# A helical minibinder against an isochorismatase-like domain-containing protein

The target, an isochorismatase-like domain-containing protein: MLNHAALIIIDVQEAFNLPYWGTRNNLFAEENMKILLEEWRKRELLVIHIQHVNKENVESMFHLDAETVRFKKEVRPLPGEIIIQKVVNSAFIGTNLEEILRVKDYTSLVVVGLTTNHCVETTTRMSGNLGFTTYVVSDATATFNRIGPDGTEYSAEDIHNMTLVNLHDEFAAIVTAKEILKTISIK

The starting binder, 67 residues long: MSAEDRETAEKKLKVLMMPVLRVTRLIDDLEDAGDGSDATADRLASLREVAESINDVMRELYRYLRQ

Computed backbone of the complex, before any changes:
Amino acid sequence: MLNHAALIIIDVQEAFNLPYWGTRNNLFAEENMKILLEEWRKRELLVIHIQHVNKENVESMFHLDAETVRFKKEVRPLPGEIIIQKVVNSAFIGTNLEEILRVKDYTSLVVVGLTTNHCVETTTRMSGNLGFTTYVVSDATATFNRIGPDGTEYSAEDIHNMTLVNLHDEFAAIVTAKEILKTISIK
Amino acid sequence: MSAEDRETAEKKLKVLMMPVLRVTRLIDDLEDAGDGSDATADRLASLREVAESINDVMRELYRYLRQ
């Protein structure tokens, strides 16, 4: 139920503002994340910030000491909010995320963040397999154009939509930020 | 283009990305601390457009290097 759901904010970090990544979809995704985060804070529901880090490569844009590892301003954690660092795509691997959710009796997750087809997808698939009722907020996640193995360029929007197709009704319910806000407002 | 030339160009792009990120962050900080005057807001908006233009060029260079 959304009245007791954890907001999982995946990898919303300054590294993804770098031109390295190329063209992106959902340019307002971070504003939608901010709106959802404000609602979660207002309701005193569980918020978990996932931070992707690289502990080995000092030249990585995700290295622990890189300026680009920082959270984007739209989702800047408040004191007392949980931050979980991960070194792989799933937020559950090598972390205490599942333990935190189980101890606090959260069985529903609302997932937002970056990128749709990598850390969001991997974490969502694992969340579904672990038995959590999982919602992915389609307009609060985003991705980038990619070159396929045959050299074909795929748009961020096509990659995003196909990812959501593959998650839908198998690992997660696909919703919009507006739908989440409407549902959580119902008394 | 040789693999060595591509690697050198990508290293130079990485070096350029960091100052632009730092300028963008400074613009954000100044907006948050601002006095609310229209003149200050206009100057900060102009600086943001400059940073975005530089990022656009860098994005195009990355696309070129990956072809």

The site centres on target residues L18, P19 and Y20, with T68 and the charged E14, E67, R70 and K73 alongside. In the starting design, binder helix 1 spans both regions, while helix 2 runs past target P19, Y20 and G22. All structures here are computed, and every outcome is judged from a modelled interface rather than measured.

## The L18–Y20 patch of the target

The first variant makes the replacement M17F in helix 1, and predicted affinity decreases. Binder M17 lies against target L18, P19 and Y20, whereas with phenylalanine the binder cannot be placed reliably. A rigid ring may fit poorly where a flexible chain can adapt. The starting design remains the current lead.

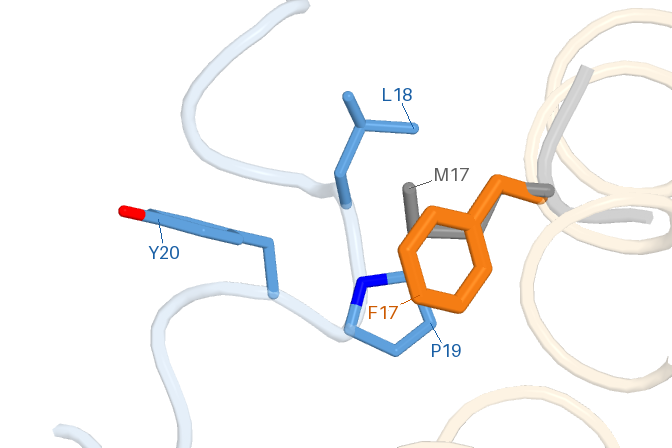
Binder M17F beside target L18, P19 and Y20, with the old side chain gray, the new one orange and target residues blue. Dashes in these pictures mark polar contacts in a single prediction; the discussion ignores those that don't recur across predictions.

Pairing A41L with M58L in helix 2 is predicted to boost binding. Binder position 41 makes no lasting contact with the target in either form, and position 58 rests on target P19 in both. Leucine may offer the proline ring a less mobile nonpolar partner, and it suits a helix, but neither replacement can be credited alone. Both enter the current lead.

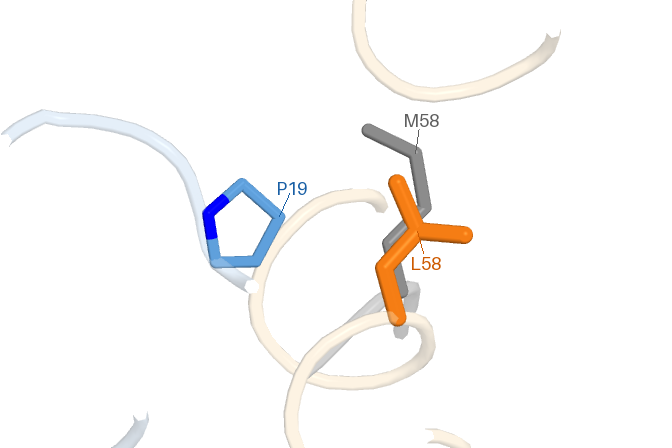
Binder M58L next to target P19.

## The polar rim and beyond

With D28E in helix 1 and R63A in helix 2, predicted affinity decreases sharply. In the current lead, binder D28 forms a salt bridge with target K73, and binder R63 with target E153. The variant has no dependable bound arrangement and is dropped. Glutamate keeps the charge but lengthens its reach, while alanine removes the charge altogether; either could be responsible.

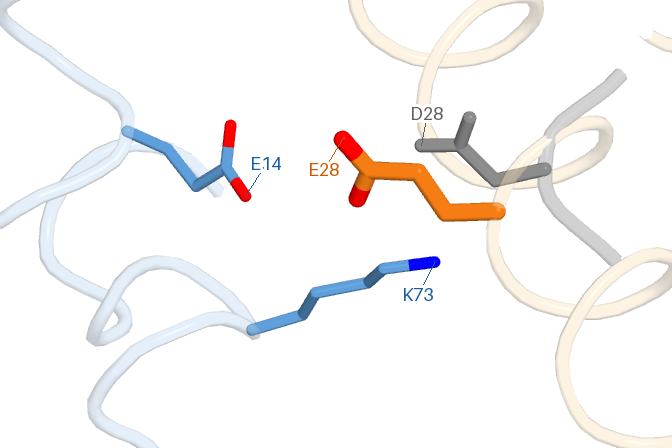
Binder D28E with target E14 and K73.

Combining K14H in helix 1 with R63L is predicted to diminish binding greatly. Binder K14 donates a hydrogen bond to the backbone of target E59, which the shorter histidine may not reach, and leucine cannot pair with the charge of target E153. Again the binder's placement is uncertain, and the current lead stands. Loss of R63 is common to this variant and the previous one, which suggests, without proving, that the arginine matters.

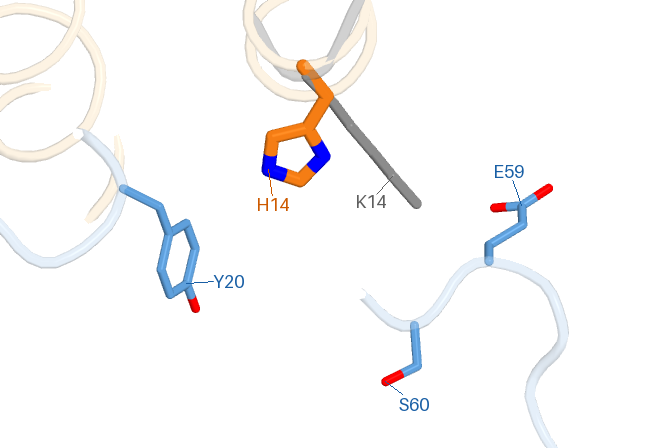
Binder K14H, laid onto the earlier design's pose, with target Y20, E59 and S60.

The helix 2 replacements D38P and D42A leave predicted affinity essentially unchanged. Neither position engages the target consistently before or after, which probably explains why removing their negative charges matters so little. They are not retained.

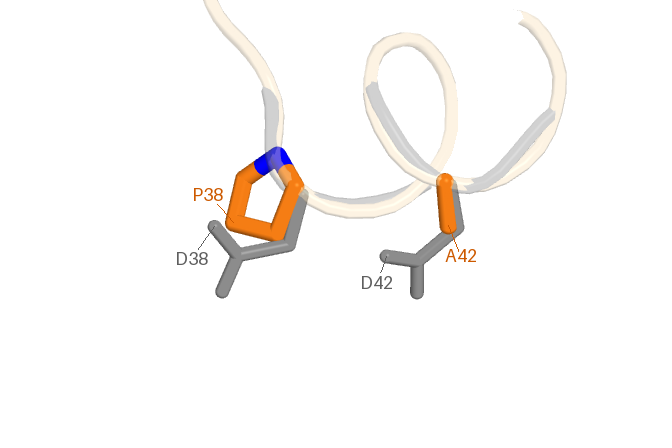
Binder D38P and D42A, with the old binder laid onto the new pose and no target residue close enough to draw.

## The central face of helix 1

Next comes M17E, and predicted affinity increases greatly. Like methionine, binder E17 lies along target L18 and P19, but it exchanges packing against target Y20 for a hydrogen bond to that residue's backbone. Binder K14 now also leans on target Y20. Glutamate plausibly serves a double purpose, its methylene groups covering nonpolar surface while its carboxylate accepts a bond from a backbone amide. E17 joins the current lead.

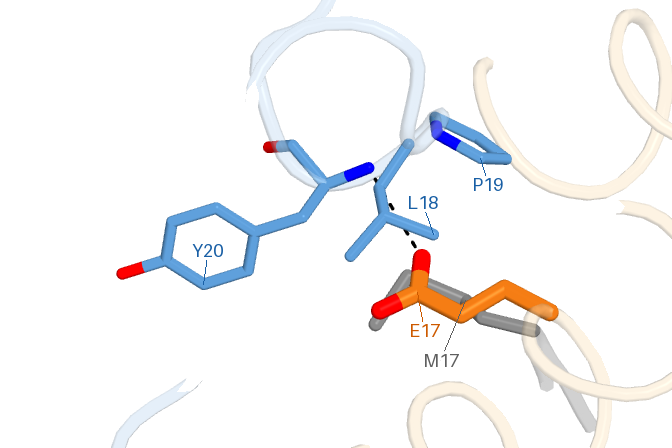
Binder M17E alongside target L18, P19 and Y20.

A variant carrying K14H and L21F is predicted to boost binding further. Binder L21 meets only target L18 in the current lead, whereas F21 spreads across target E14, L18, E67 and T68. Binder H14 gives up target Y20 and merely grazes target L18. Elsewhere, binder M18 gains contact with target L18, while binder R25 loses its packing and salt bridge with target E67. The ring's broader coverage is the likelier source of the gain, although the replacements are not tested separately. Both are carried forward.

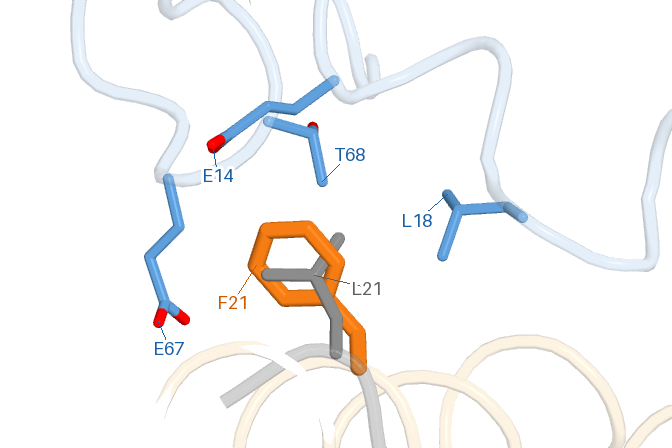
Binder L21F among target E14, L18, E67 and T68.

Predicted binding holds about level when R25E is combined with Q67M at the binder's C-terminus. Binder R25 forms a salt bridge with target E14 and a hydrogen bond to the backbone of target E67, but sits against the like-charged target R70. E25 reverses the situation, pairing with target R70 while approaching target E14, so attraction and repulsion may simply trade places. Binder M67 settles against target I147, which glutamine only brushes. Neither replacement is kept.

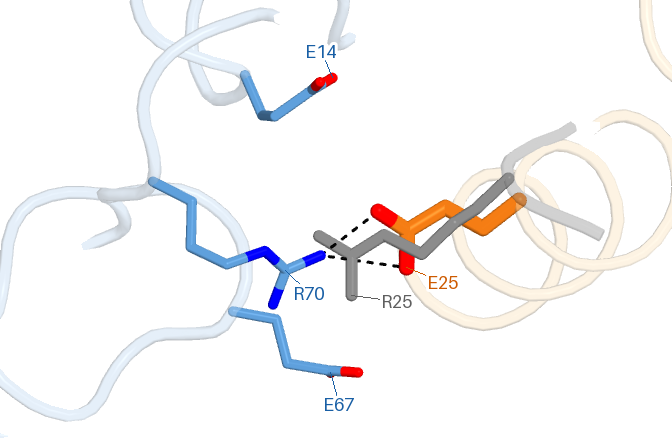
Binder R25E with target E14, E67 and R70.

With E17V, predicted affinity decreases. Valine still touches target L18 and P19, but its side chain cannot hydrogen-bond to the backbone of target Y20, and binder M18 loses contact with target L18. This supports the inference that nonpolar contact is only part of what glutamate contributes. The current lead keeps E17.

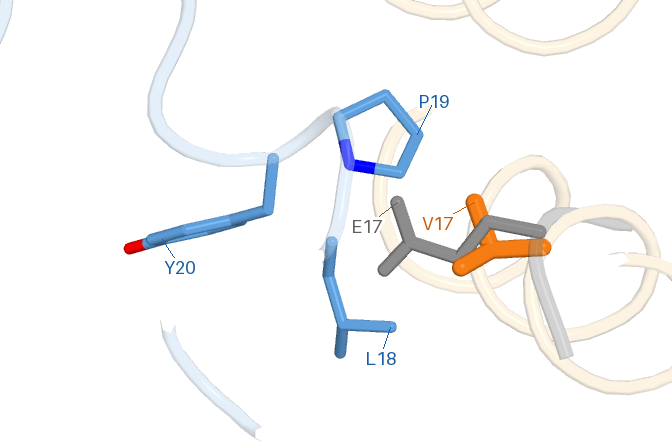
Binder E17V beside target L18, P19 and Y20.

The replacement F21V is predicted to diminish binding. Of the target surface beneath the ring, valine reaches only T68, and binder M18 again parts from target L18. Binder R25 recovers its salt bridge with target E67, but this does not compensate. Position 21 appears to need a larger side chain, and F21 stays.

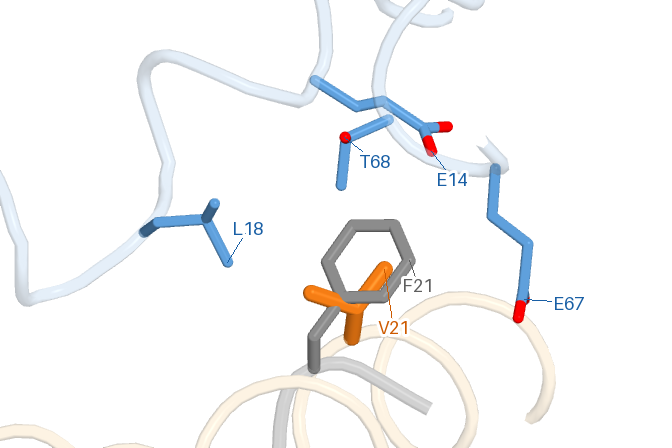
Binder F21V among target E14, L18, E67 and T68.

## The end of helix 2

Predicted affinity decreases with R66V. Binder R66 hydrogen-bonds to the backbone of target Y20, whereas valine makes a nonpolar contact with target I147 instead. The exchange suggests that a long donor reaching the backbone is worth more here than a small hydrophobic contact. The current lead is unchanged.

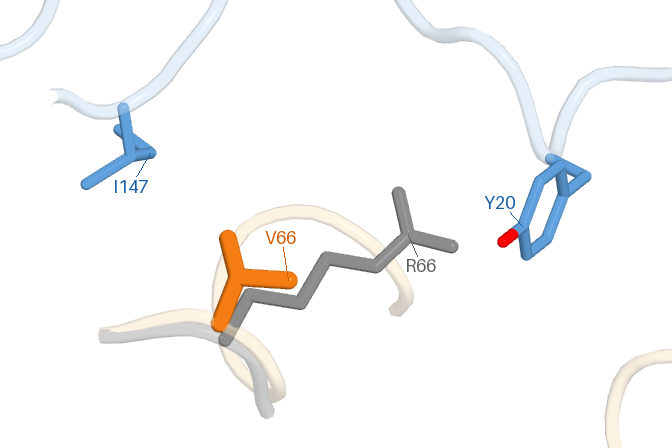
Binder R66V with target Y20 and I147.

## The surface around target E67 and T68

Together, F21S and R25L in helix 1 are predicted to diminish binding. Serine only skims target L18 and T68. Leucine lies against target E14, E67 and R70, but without arginine's salt bridge or backbone hydrogen bond.

The effects spread along both helices. Binder H14 meets target M61 and binder D29 pairs with target R70, while binder D28 nears the like-charged target E14. Binder R59 leaves target G22, and binder R63 loses its salt bridge with target E153. Removing the ring probably contributes, as with F21V, but the share due to R25L is unknown. The variant is set aside.

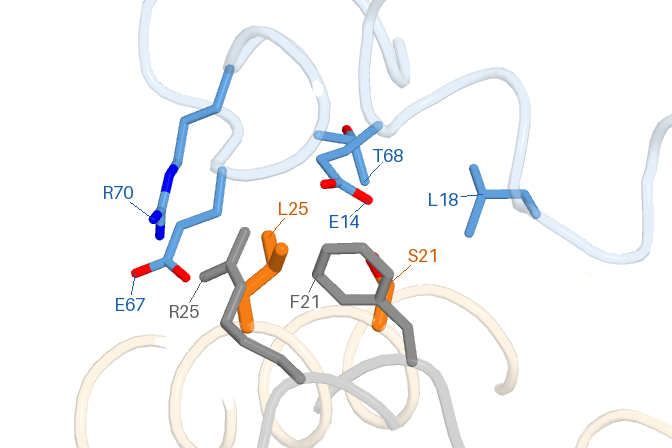
Binder R25L and F21S with target E14, L18, E67, T68 and R70.

When helix 1 receives M18V and R22E, predicted affinity decreases. Binder M18 nestles against target L18, E67 and T68, and binder R22 forms a salt bridge with target E67; neither new residue keeps a stable contact. Valine is probably too short, and glutamate carries the same charge as the former partner. Binder R25 trades its backbone hydrogen bond at target E67 for a salt bridge, and binder H14 reaches target M61. The current lead stands.

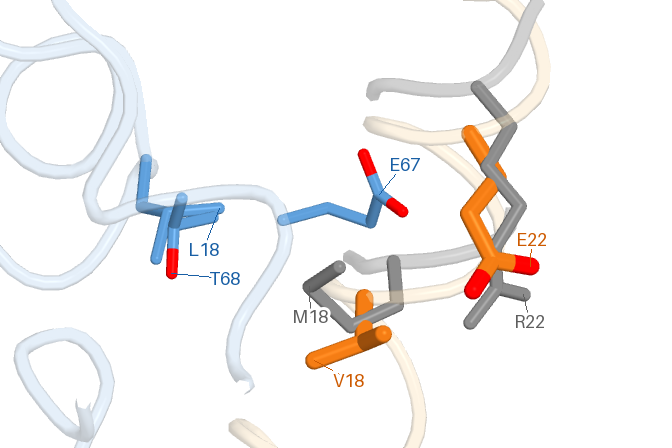
Binder M18V and R22E near target L18, E67 and T68.

On its own, M18S is predicted to diminish binding severely. Serine holds none of methionine's contacts, and target E67 loses both the salt bridge from binder R22 and the backbone hydrogen bond from binder R25. Methionine may therefore both cover surface and steady its polar neighbours, which neither short replacement seems fully able to do. M18 is retained.

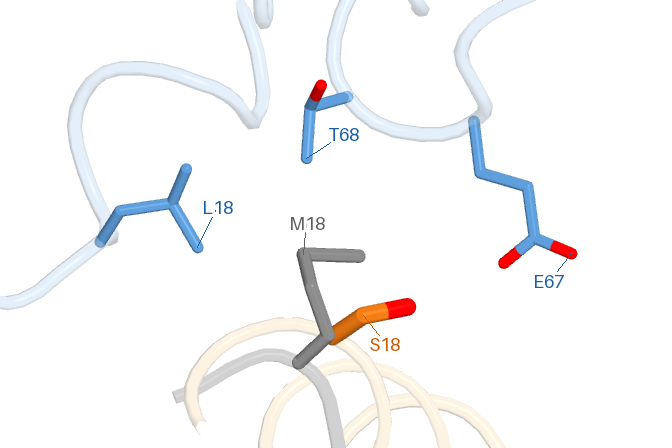
Binder M18S near target L18, E67 and T68.

For R22K in helix 1 with N55I in helix 2, predicted affinity decreases steeply. Lysine preserves the positive charge yet scarcely reaches target E67; the salt bridge disappears, as does the hydrogen bond from binder R25 to that residue's backbone. Binder position 55 touches target P19 as either asparagine or isoleucine. The contacts point to arginine's length and broad guanidinium group as important, though a cost from isoleucine cannot be excluded. Neither replacement is adopted.

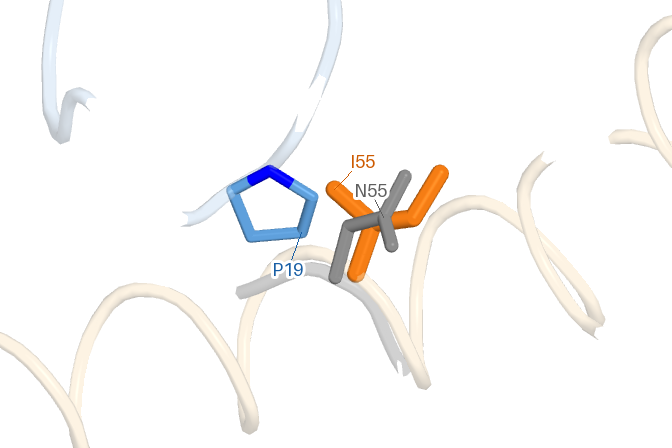
Binder N55I next to target P19.

## The whole interface

The best design carries K14H, M17E, L21F, A41L and M58L. Its interface is modelled with confidence, and its predicted affinity is far above that of the starting binder.

Its sequence: MSAEDRETAEKKLHVLEMPVFRVTRLIDDLEDAGDGSDATLDRLASLREVAESINDVLRELYRYLRQ

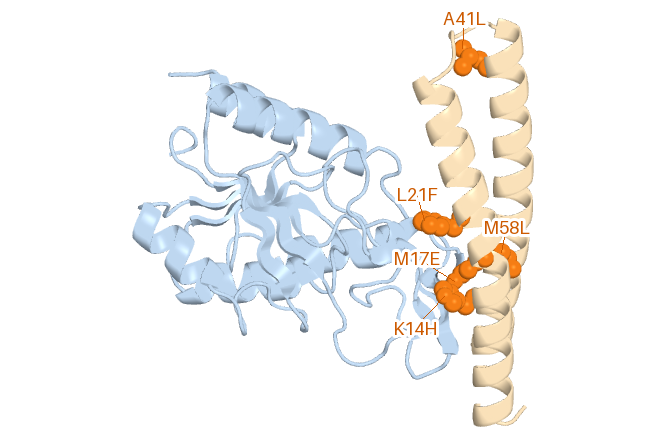
The whole final complex, with the target pale blue, the binder pale orange and side chains that differ from the start shown as orange spheres.

On binder helix 1, the predictions favor glutamate at 17, able to lie along target L18 and P19 while bonding to the target Y20 backbone. They favor a long nonpolar methionine at 18 and an aromatic ring at 21, both covering target L18, E67 and T68, with arginine at 22 to pair with target E67. Position 25, between opposite target charges, appears to tolerate either sign.

On helix 2, binder N55, L58, R59 and Y62 surround target P19 in the favored model. Arginine at 66 reaches the target Y20 backbone, and arginine at 63 pairs with target E153, although the evidence for 63, as for 22 and 25, comes only from combined replacements. The predictions argue against shrinking 18 or 21, placing phenylalanine or valine at 17, and exchanging the arginines at 22, 63 and 66 for shorter side chains.